# Shaping a nanobody against bacterial RdgC

How does a binder hold on to a surface where a small greasy patch is surrounded by charges? That was the problem posed by this site on RdgC, a recombination-associated protein from bacteria. A helix offered leucine and tyrosine for burial, but glutamates, aspartates and lysines lay all around, and polar groups are costly to take out of water unless they find new partners.

The target sequence was: MTVGREFLTWLWFKSEERNGMIRIPGGSESEVVFVRRLVLEAGEGEYAETVVCQGLHADLKEGKEALRQGKKITAARLRMAHDKAEWEFTFKADRFHFQSMKLPSVAESEGEETDREGQILERIYLIEKAAGMMDQLFRSFLDLRLSDGWGNEQTRLQKWIAQANAD

The starting nanobody was: EVQLVESGGGVVQPGGSLRLSCVASRIVSNIEVAAWYRQTPGNQRDWLATIRKNDEKYYADSVKGRFTVSRDNAKNTVYLQMNSLRPEDTALYYCRDVARLYWGQGTLVTVSS

A model of the two together, with the target as the first chain:
């Protein structure tokens, strides 16, 4: 079982509900928006049904129809912003895997080895930062998922799924 | 809003030493990752050193063995100890908060006879 599918589906709901502004533990808010591509699946093994929503925002709107059919998000393209930093990446729910990460801008330099090393170090840290923020969001989801409040949240999630998309 | 404030620049003879400091002016938490850069006229900034929250340190080959980066979390301050200074170390030195993507305004170091 991959609780990550429930997490991404819930995260999309929270993102839409909060106009992209989600509080990460530690008191800071971050922008988390689903963009350009979703992969949704239902079932296990030979029963899996897969829907890929891709392209401009209209295709992502059809992702709610897949949710209404009982599918959950297994991969999504996310745009995440915190302070002045903005990331964009594909997140895979089953293994908490990142793909095609676009990092915030790093310091430019003219030197060869020395300047490339500094840029590499900044890139590594920025990757780790994005992973840490997603981990904190996931931990917040787990806390809620295992709490007395989950019943209410699940009801709100199902109501949101049942609603028609606004154009 | 948040400003990094460098200090400790000045004029020094070749072979001398200086210690630069960097502190954030409006800060609620420690600097997670700091880097030092320098810039000479007509050039982009050159990376010198990085120090991470876990105290892991990295240096450019041009300064390895001469410069030491360090931090004092109680003062939320990052330092660059520069030893065996050479005329080619003359530059404007910048502190950078990598996590927040901030630059300081720089402190001038002049190494001359």

Every structure and every shift in binding here came from computation, with nothing measured at the bench. Residues are numbered sequentially along each chain, without an antibody numbering scheme.

In the starting model, the nanobody used its framework as well as its three CDR loops, with framework residues Y37 and W47 lying against the target helix. Each mutant carried a swap in the binder and was compared with the best design up to that point, which we will call the reference.

1. We begin with A99N in CDR3, where the alanine rested against the target's Y125. The mutant was predicted to bind far worse, and it could not be placed on the target with confidence. Perhaps the polar amide was costly to bury beside the aromatic ring. The starting design remained the reference.

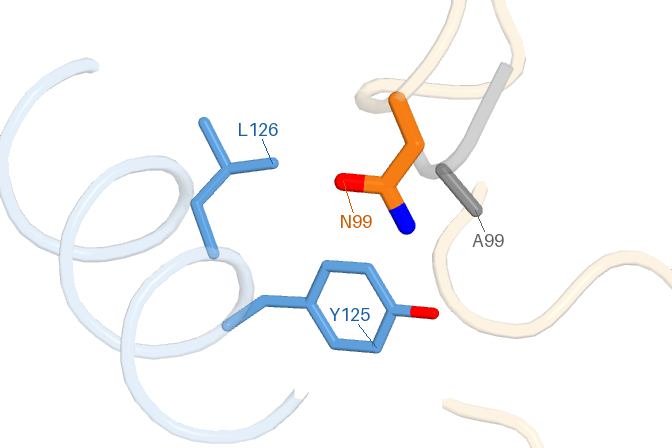
A99N is overlaid on the earlier design's pose, with the old side chain in gray, the new one in orange and target residues Y125 and L126 in blue. Here and below, any dashes link polar atoms that lie close in one sampled model; the discussion ignores those that don't recur across predictions.

2. In CDR1, E32H replaced a glutamate that hydrogen-bonded to the target's Y125 and formed a salt bridge with its K129. This swap was computed to be highly unfavorable and was dropped. No reliable arrangement of the complex emerged, but a mostly neutral ring was plausibly a poor substitute for a carboxylate.

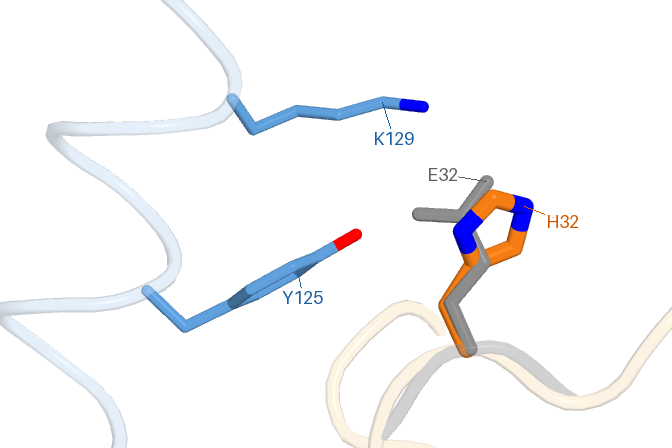
E32H is overlaid on the earlier design's pose beside target residues Y125 and K129.

3. A99G removed the methyl group that lay against the target's Y125. Predicted binding improved, and this mutant became the reference. The glycine backbone made a hydrogen bond to target K129, and binder V98 gained contact with Y125. Farther off, binder W47 settled against target D115, while binder D46 no longer sat close to that like charge. Losing the side chain may have let the loop, and the nanobody with it, seat a little differently.

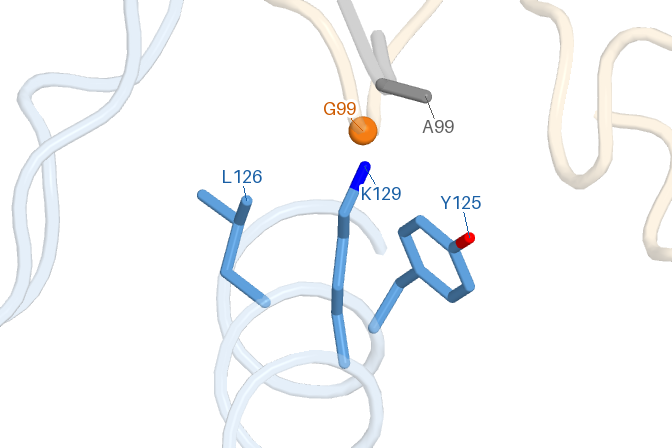
A99G is shown with target residues Y125, L126 and K129.

4. Next door in CDR3, V98H exchanged a valine that nestled against the target's E122 and Y125. The histidine mutant was predicted to bind much worse, so valine stayed. Its placement was too uncertain to read contacts from, though a larger, polar ring probably fitted badly so close to the helix.

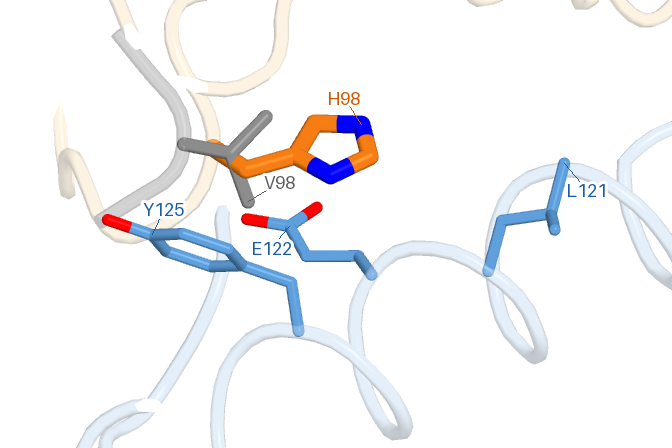
V98H is shown with target residues L121, E122 and Y125.

5. L101Q put an amide in place of a CDR3 leucine that touched the target's K84 and A85. The swap was computed to be favorable and joined A99G in the reference. Glutamine kept those contacts, reached target P104 and hydrogen-bonded to the backbone of target S105. Elsewhere, binder R100 gained a backbone hydrogen bond with K84, and the salt bridge from binder E32 to target K129 was restored, while the binder gave up the G99 bond to K129 and the packing of W47 on target D115. The likely lesson was that an exposed stretch of target backbone can reward a polar partner.

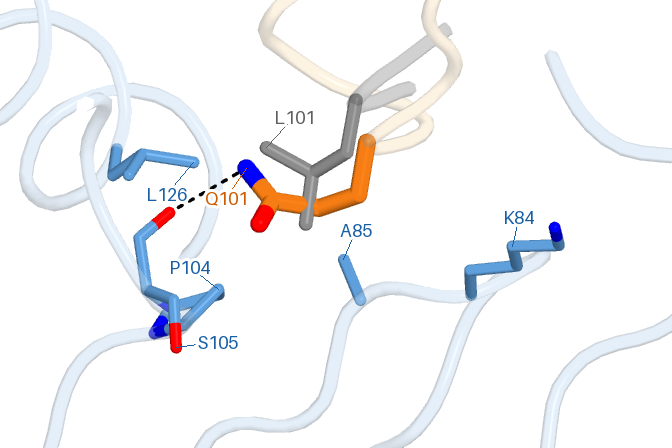
L101Q is shown among target residues K84, A85, P104, S105 and L126.

6. E32D shortened by one carbon the acid that leaned on and hydrogen-bonded to target Y125 and paired with target K129. Predicted binding was essentially unchanged, and the reference kept its glutamate. Aspartate preserved the interactions with Y125 but lost the salt bridge, suggesting that direct pairing with the lysine was dispensable.

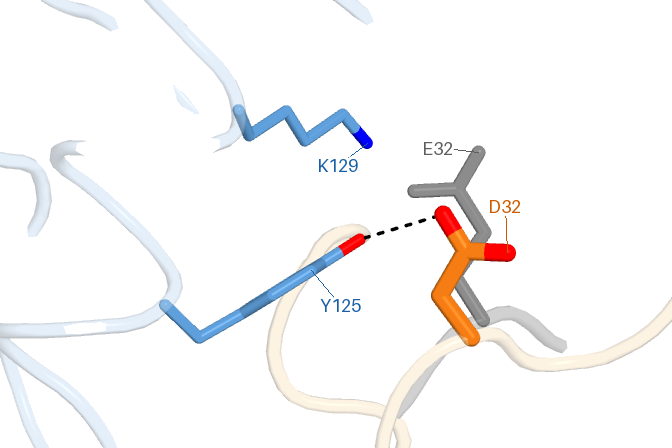
E32D is shown beside target residues Y125 and K129.

7. With Q101M, methionine replaced the glutamine that touched target K84, A85 and P104 and bonded to the backbone of S105. The mutant was predicted to bind worse and was set aside. Methionine lay against all of those residues and target L126 as well, but the hydrogen bond was gone. Broader contact apparently did not make up for a well-placed polar bond.

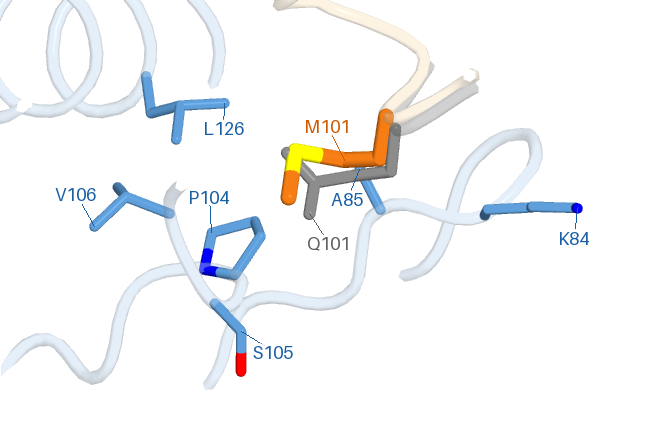
Q101M is shown among target residues K84, A85, P104, S105, V106 and L126.

8. R96S changed the arginine at the base of CDR3, which formed a salt bridge with target E122, lay against E122 and A107, and hydrogen-bonded to the S105 backbone. The computed effect was strongly unfavorable, and arginine was retained. The mutant yielded no trustworthy model of the complex. Serine presumably lacked both the reach and the charge to link the target's helix with its neighboring loop.

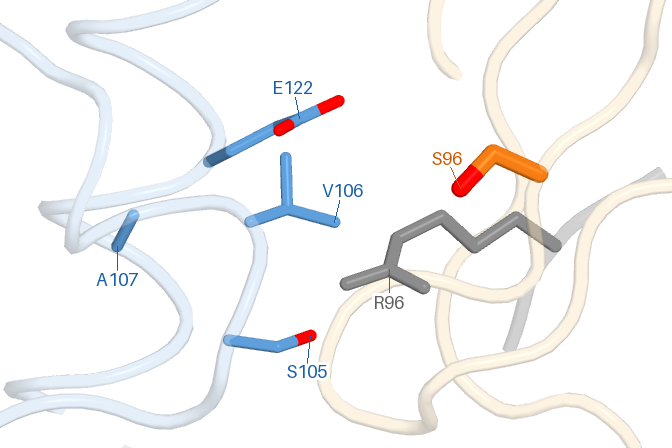
R96S is shown with target residues S105, V106, A107 and E122.

9. Over in CDR2, Y59W enlarged a tyrosine that only grazed the target's E117. The mutant was predicted to bind about as well as the reference, which stayed as it was. Tryptophan likewise just brushed E117, so this position was probably too peripheral for ring size to matter.

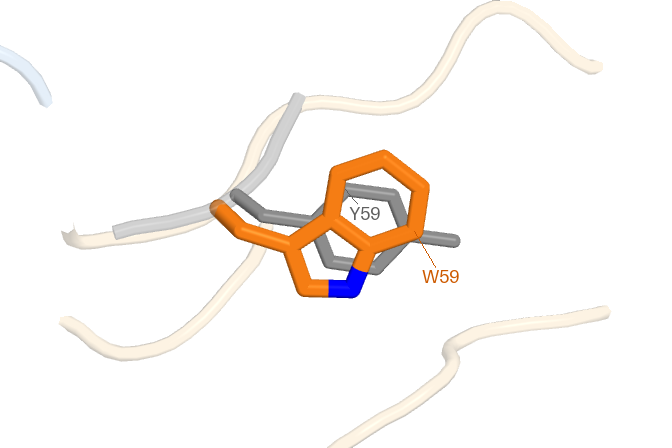
Y59W is shown with no target residue close enough to be drawn.

10. R100H replaced a CDR3 arginine that lay against target D83 in a salt bridge, while its backbone bonded to that of target K84. The prediction was for worse binding, and the swap was not kept. Histidine still touched D83, but both the salt bridge and the backbone bond disappeared. A new contact between binder T50 and target L121 seemed insufficient compensation for those losses.

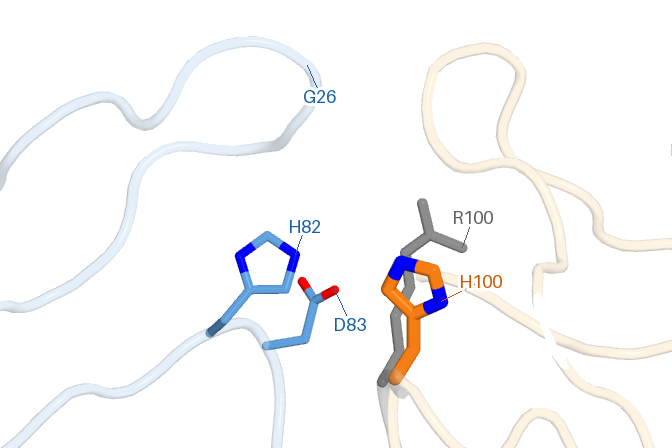
R100H is shown near target residues G26, H82 and D83.

11. Back in CDR1, V33M lengthened a valine that rested on the target's Y125. This mutant was predicted to bind better and became the reference, carrying A99G+L101Q along. Methionine held on to Y125 and extended to target L121, one helical turn away. Its flexible, nonpolar chain probably covered more of the greasy face of the helix.

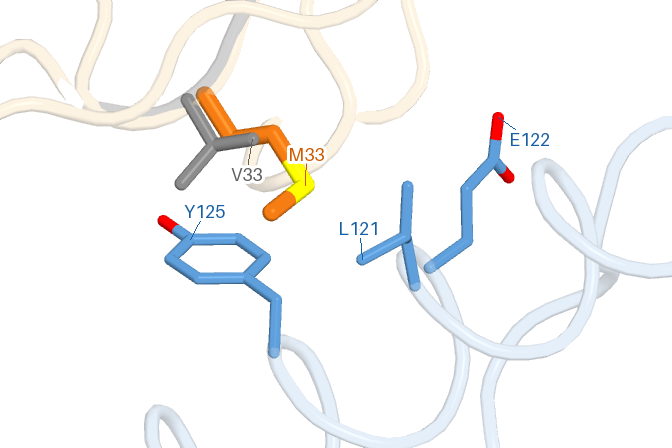
V33M is shown with target residues L121, E122 and Y125.

12. E32F put an aromatic ring where the glutamate engaged target Y125 and K129. Computed binding fell sharply, leaving the reference unchanged. Phenylalanine scarcely reached Y125 and made neither the hydrogen bond nor the salt bridge, although binder T50 gained contact with target L121. Merely having two rings nearby did not appear to produce useful stacking.

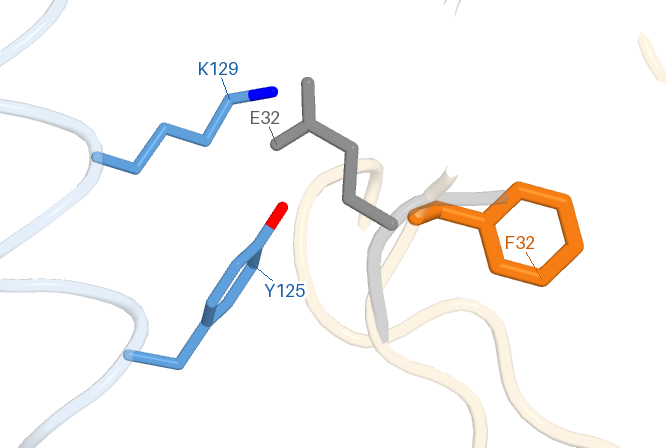
E32F is shown beside target residues Y125 and K129.

13. E32L offered a branched hydrocarbon of roughly similar size in place of that glutamate, with its bonds to target Y125 and K129. It was predicted to bind far worse and was discarded. Leucine did sit against Y125, and the contact between binder T50 and target L121 appeared here too. Since packing survived, the loss of the carboxylate was the likelier cause.

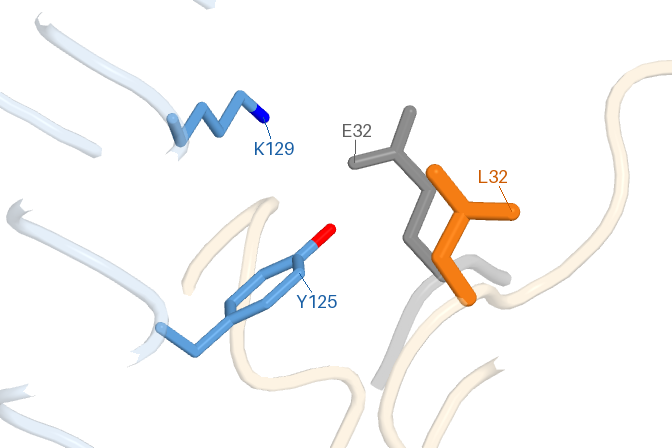
E32L is shown with target residues Y125 and K129.

14. At the end of CDR3, Y102I exchanged a tyrosine that touched target D83 and K84 and hydrogen-bonded to D83. The swap was computed to be roughly neutral, and tyrosine stayed. Isoleucine kept only the K84 contact, and the backbone bond between binder R100 and K84 was also lost. These interactions may have been worth little, which would point to the salt bridge as the more important loss in R100H.

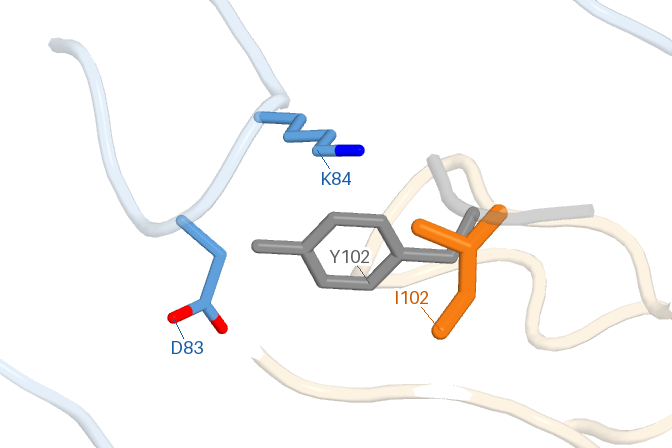
Y102I is shown next to target residues D83 and K84.

15. E32R reversed the charge of the side chain that bonded to target Y125 and paired with target K129. Much worse binding was predicted, and the reference kept its glutamate. There was no dependable placement to inspect, but repulsion from the lysine could have added to the cost of losing the acid.

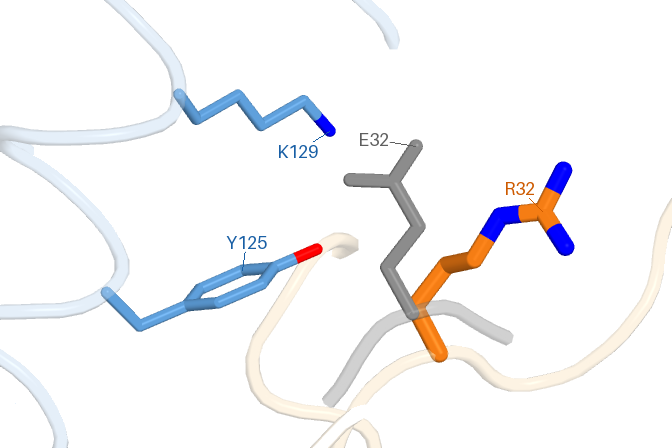
E32R is shown near target residues Y125 and K129.

16. V98L added a carbon to the valine, which by now touched the target's E122, Y125 and L126. The swap was computed to be very unfavorable and was rejected. Leucine kept E122 and Y125 but lost L126. Its neighbors suffered too: binder Y37 lost its hydrogen bond to E122, and binder R96 lost its packing on E122 and its bond to the target's S105 backbone. The longer side chain may have wedged apart a snug part of the interface.

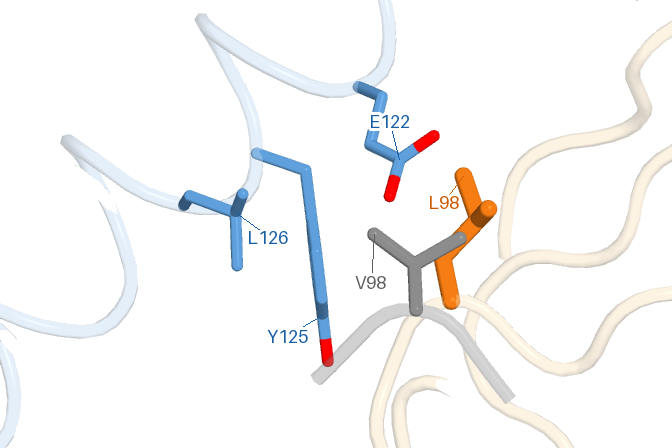
V98L is shown with target residues E122, Y125 and L126.

17. G99L placed a bulky side chain where glycine made only glancing contact with target A85, W87, Y125, L126 and K129. Predicted binding hardly moved, so glycine remained. Leucine lay against Y125 and K129, while the binder lost the R100 backbone bond to target K84, the Q101 contact with target P104 and the Y102 bond to target D83. Bulk could thus be accommodated, with new packing perhaps offsetting the losses along the loop.

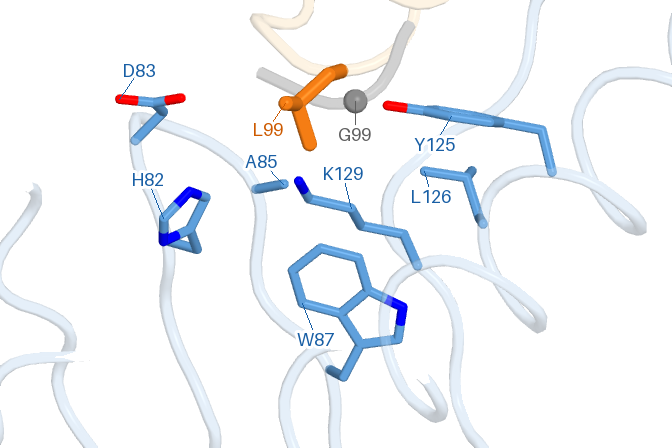
G99L is shown among target residues H82, D83, A85, W87, Y125, L126 and K129.

18. G99S gave a small hydroxyl side chain to the same glycine, which skimmed target Y125 and its surroundings. This mutant was predicted to bind worse and was not adopted. Serine touched Y125 but found no hydrogen bond to the target. Taken with asparagine and leucine, that suggested unpaired polarity was more troublesome here than size.

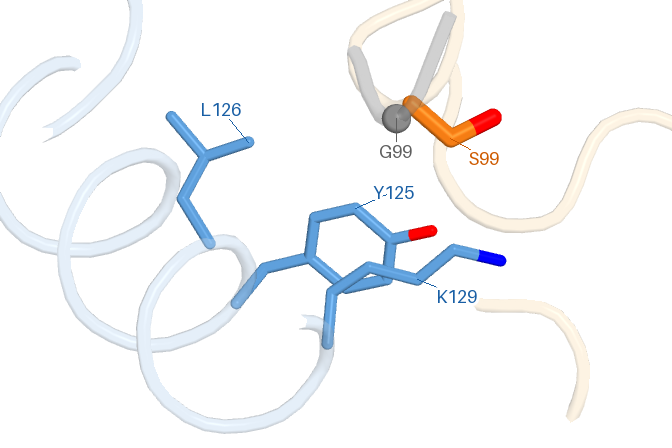
G99S is shown with target residues Y125, L126 and K129.

The best design overall was therefore V33M+A99G+L101Q. It was predicted to bind far better than the starting nanobody, although confidence in its modelled interface was only moderate.

Its sequence was: EVQLVESGGGVVQPGGSLRLSCVASRIVSNIEMAAWYRQTPGNQRDWLATIRKNDEKYYADSVKGRFTVSRDNAKNTVYLQMNSLRPEDTALYYCRDVGRQYWGQGTLVTVSS

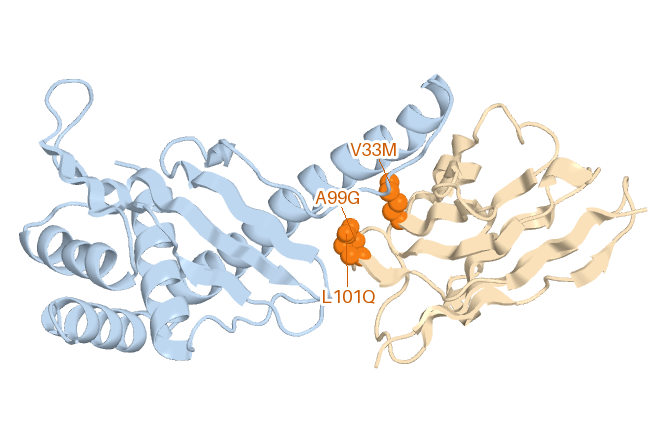
The whole final complex is shown with the target in pale blue, the binder in pale orange and the side chains that differ from the start as orange spheres.

So what did this target want from a binder? Along the helix, the predictions favored nonpolar side chains of the appropriate shape over target L121, Y125 and L126. Binder position 33 benefited from the reach of methionine, whereas position 98 preferred compact valine to either leucine or histidine. At position 99, glycine did better than alanine and leucine matched glycine. Binder W47 and Y58 also covered L121, but their importance went untested.

Around that patch, the predictions favored matched polar partners: an acid at binder position 32 to bond with target Y125, arginine at 96 for target E122, arginine at 100 for target D83, and glutamine at 101 for the target's S105 backbone. Binder positions 59 and 102 each tolerated the one swap tried. The moves to avoid, by these predictions, were removing the acid at 32 or either arginine, enlarging 98, putting a polar side chain at 99, and trading the hydrogen bond at 101 for more nonpolar contact.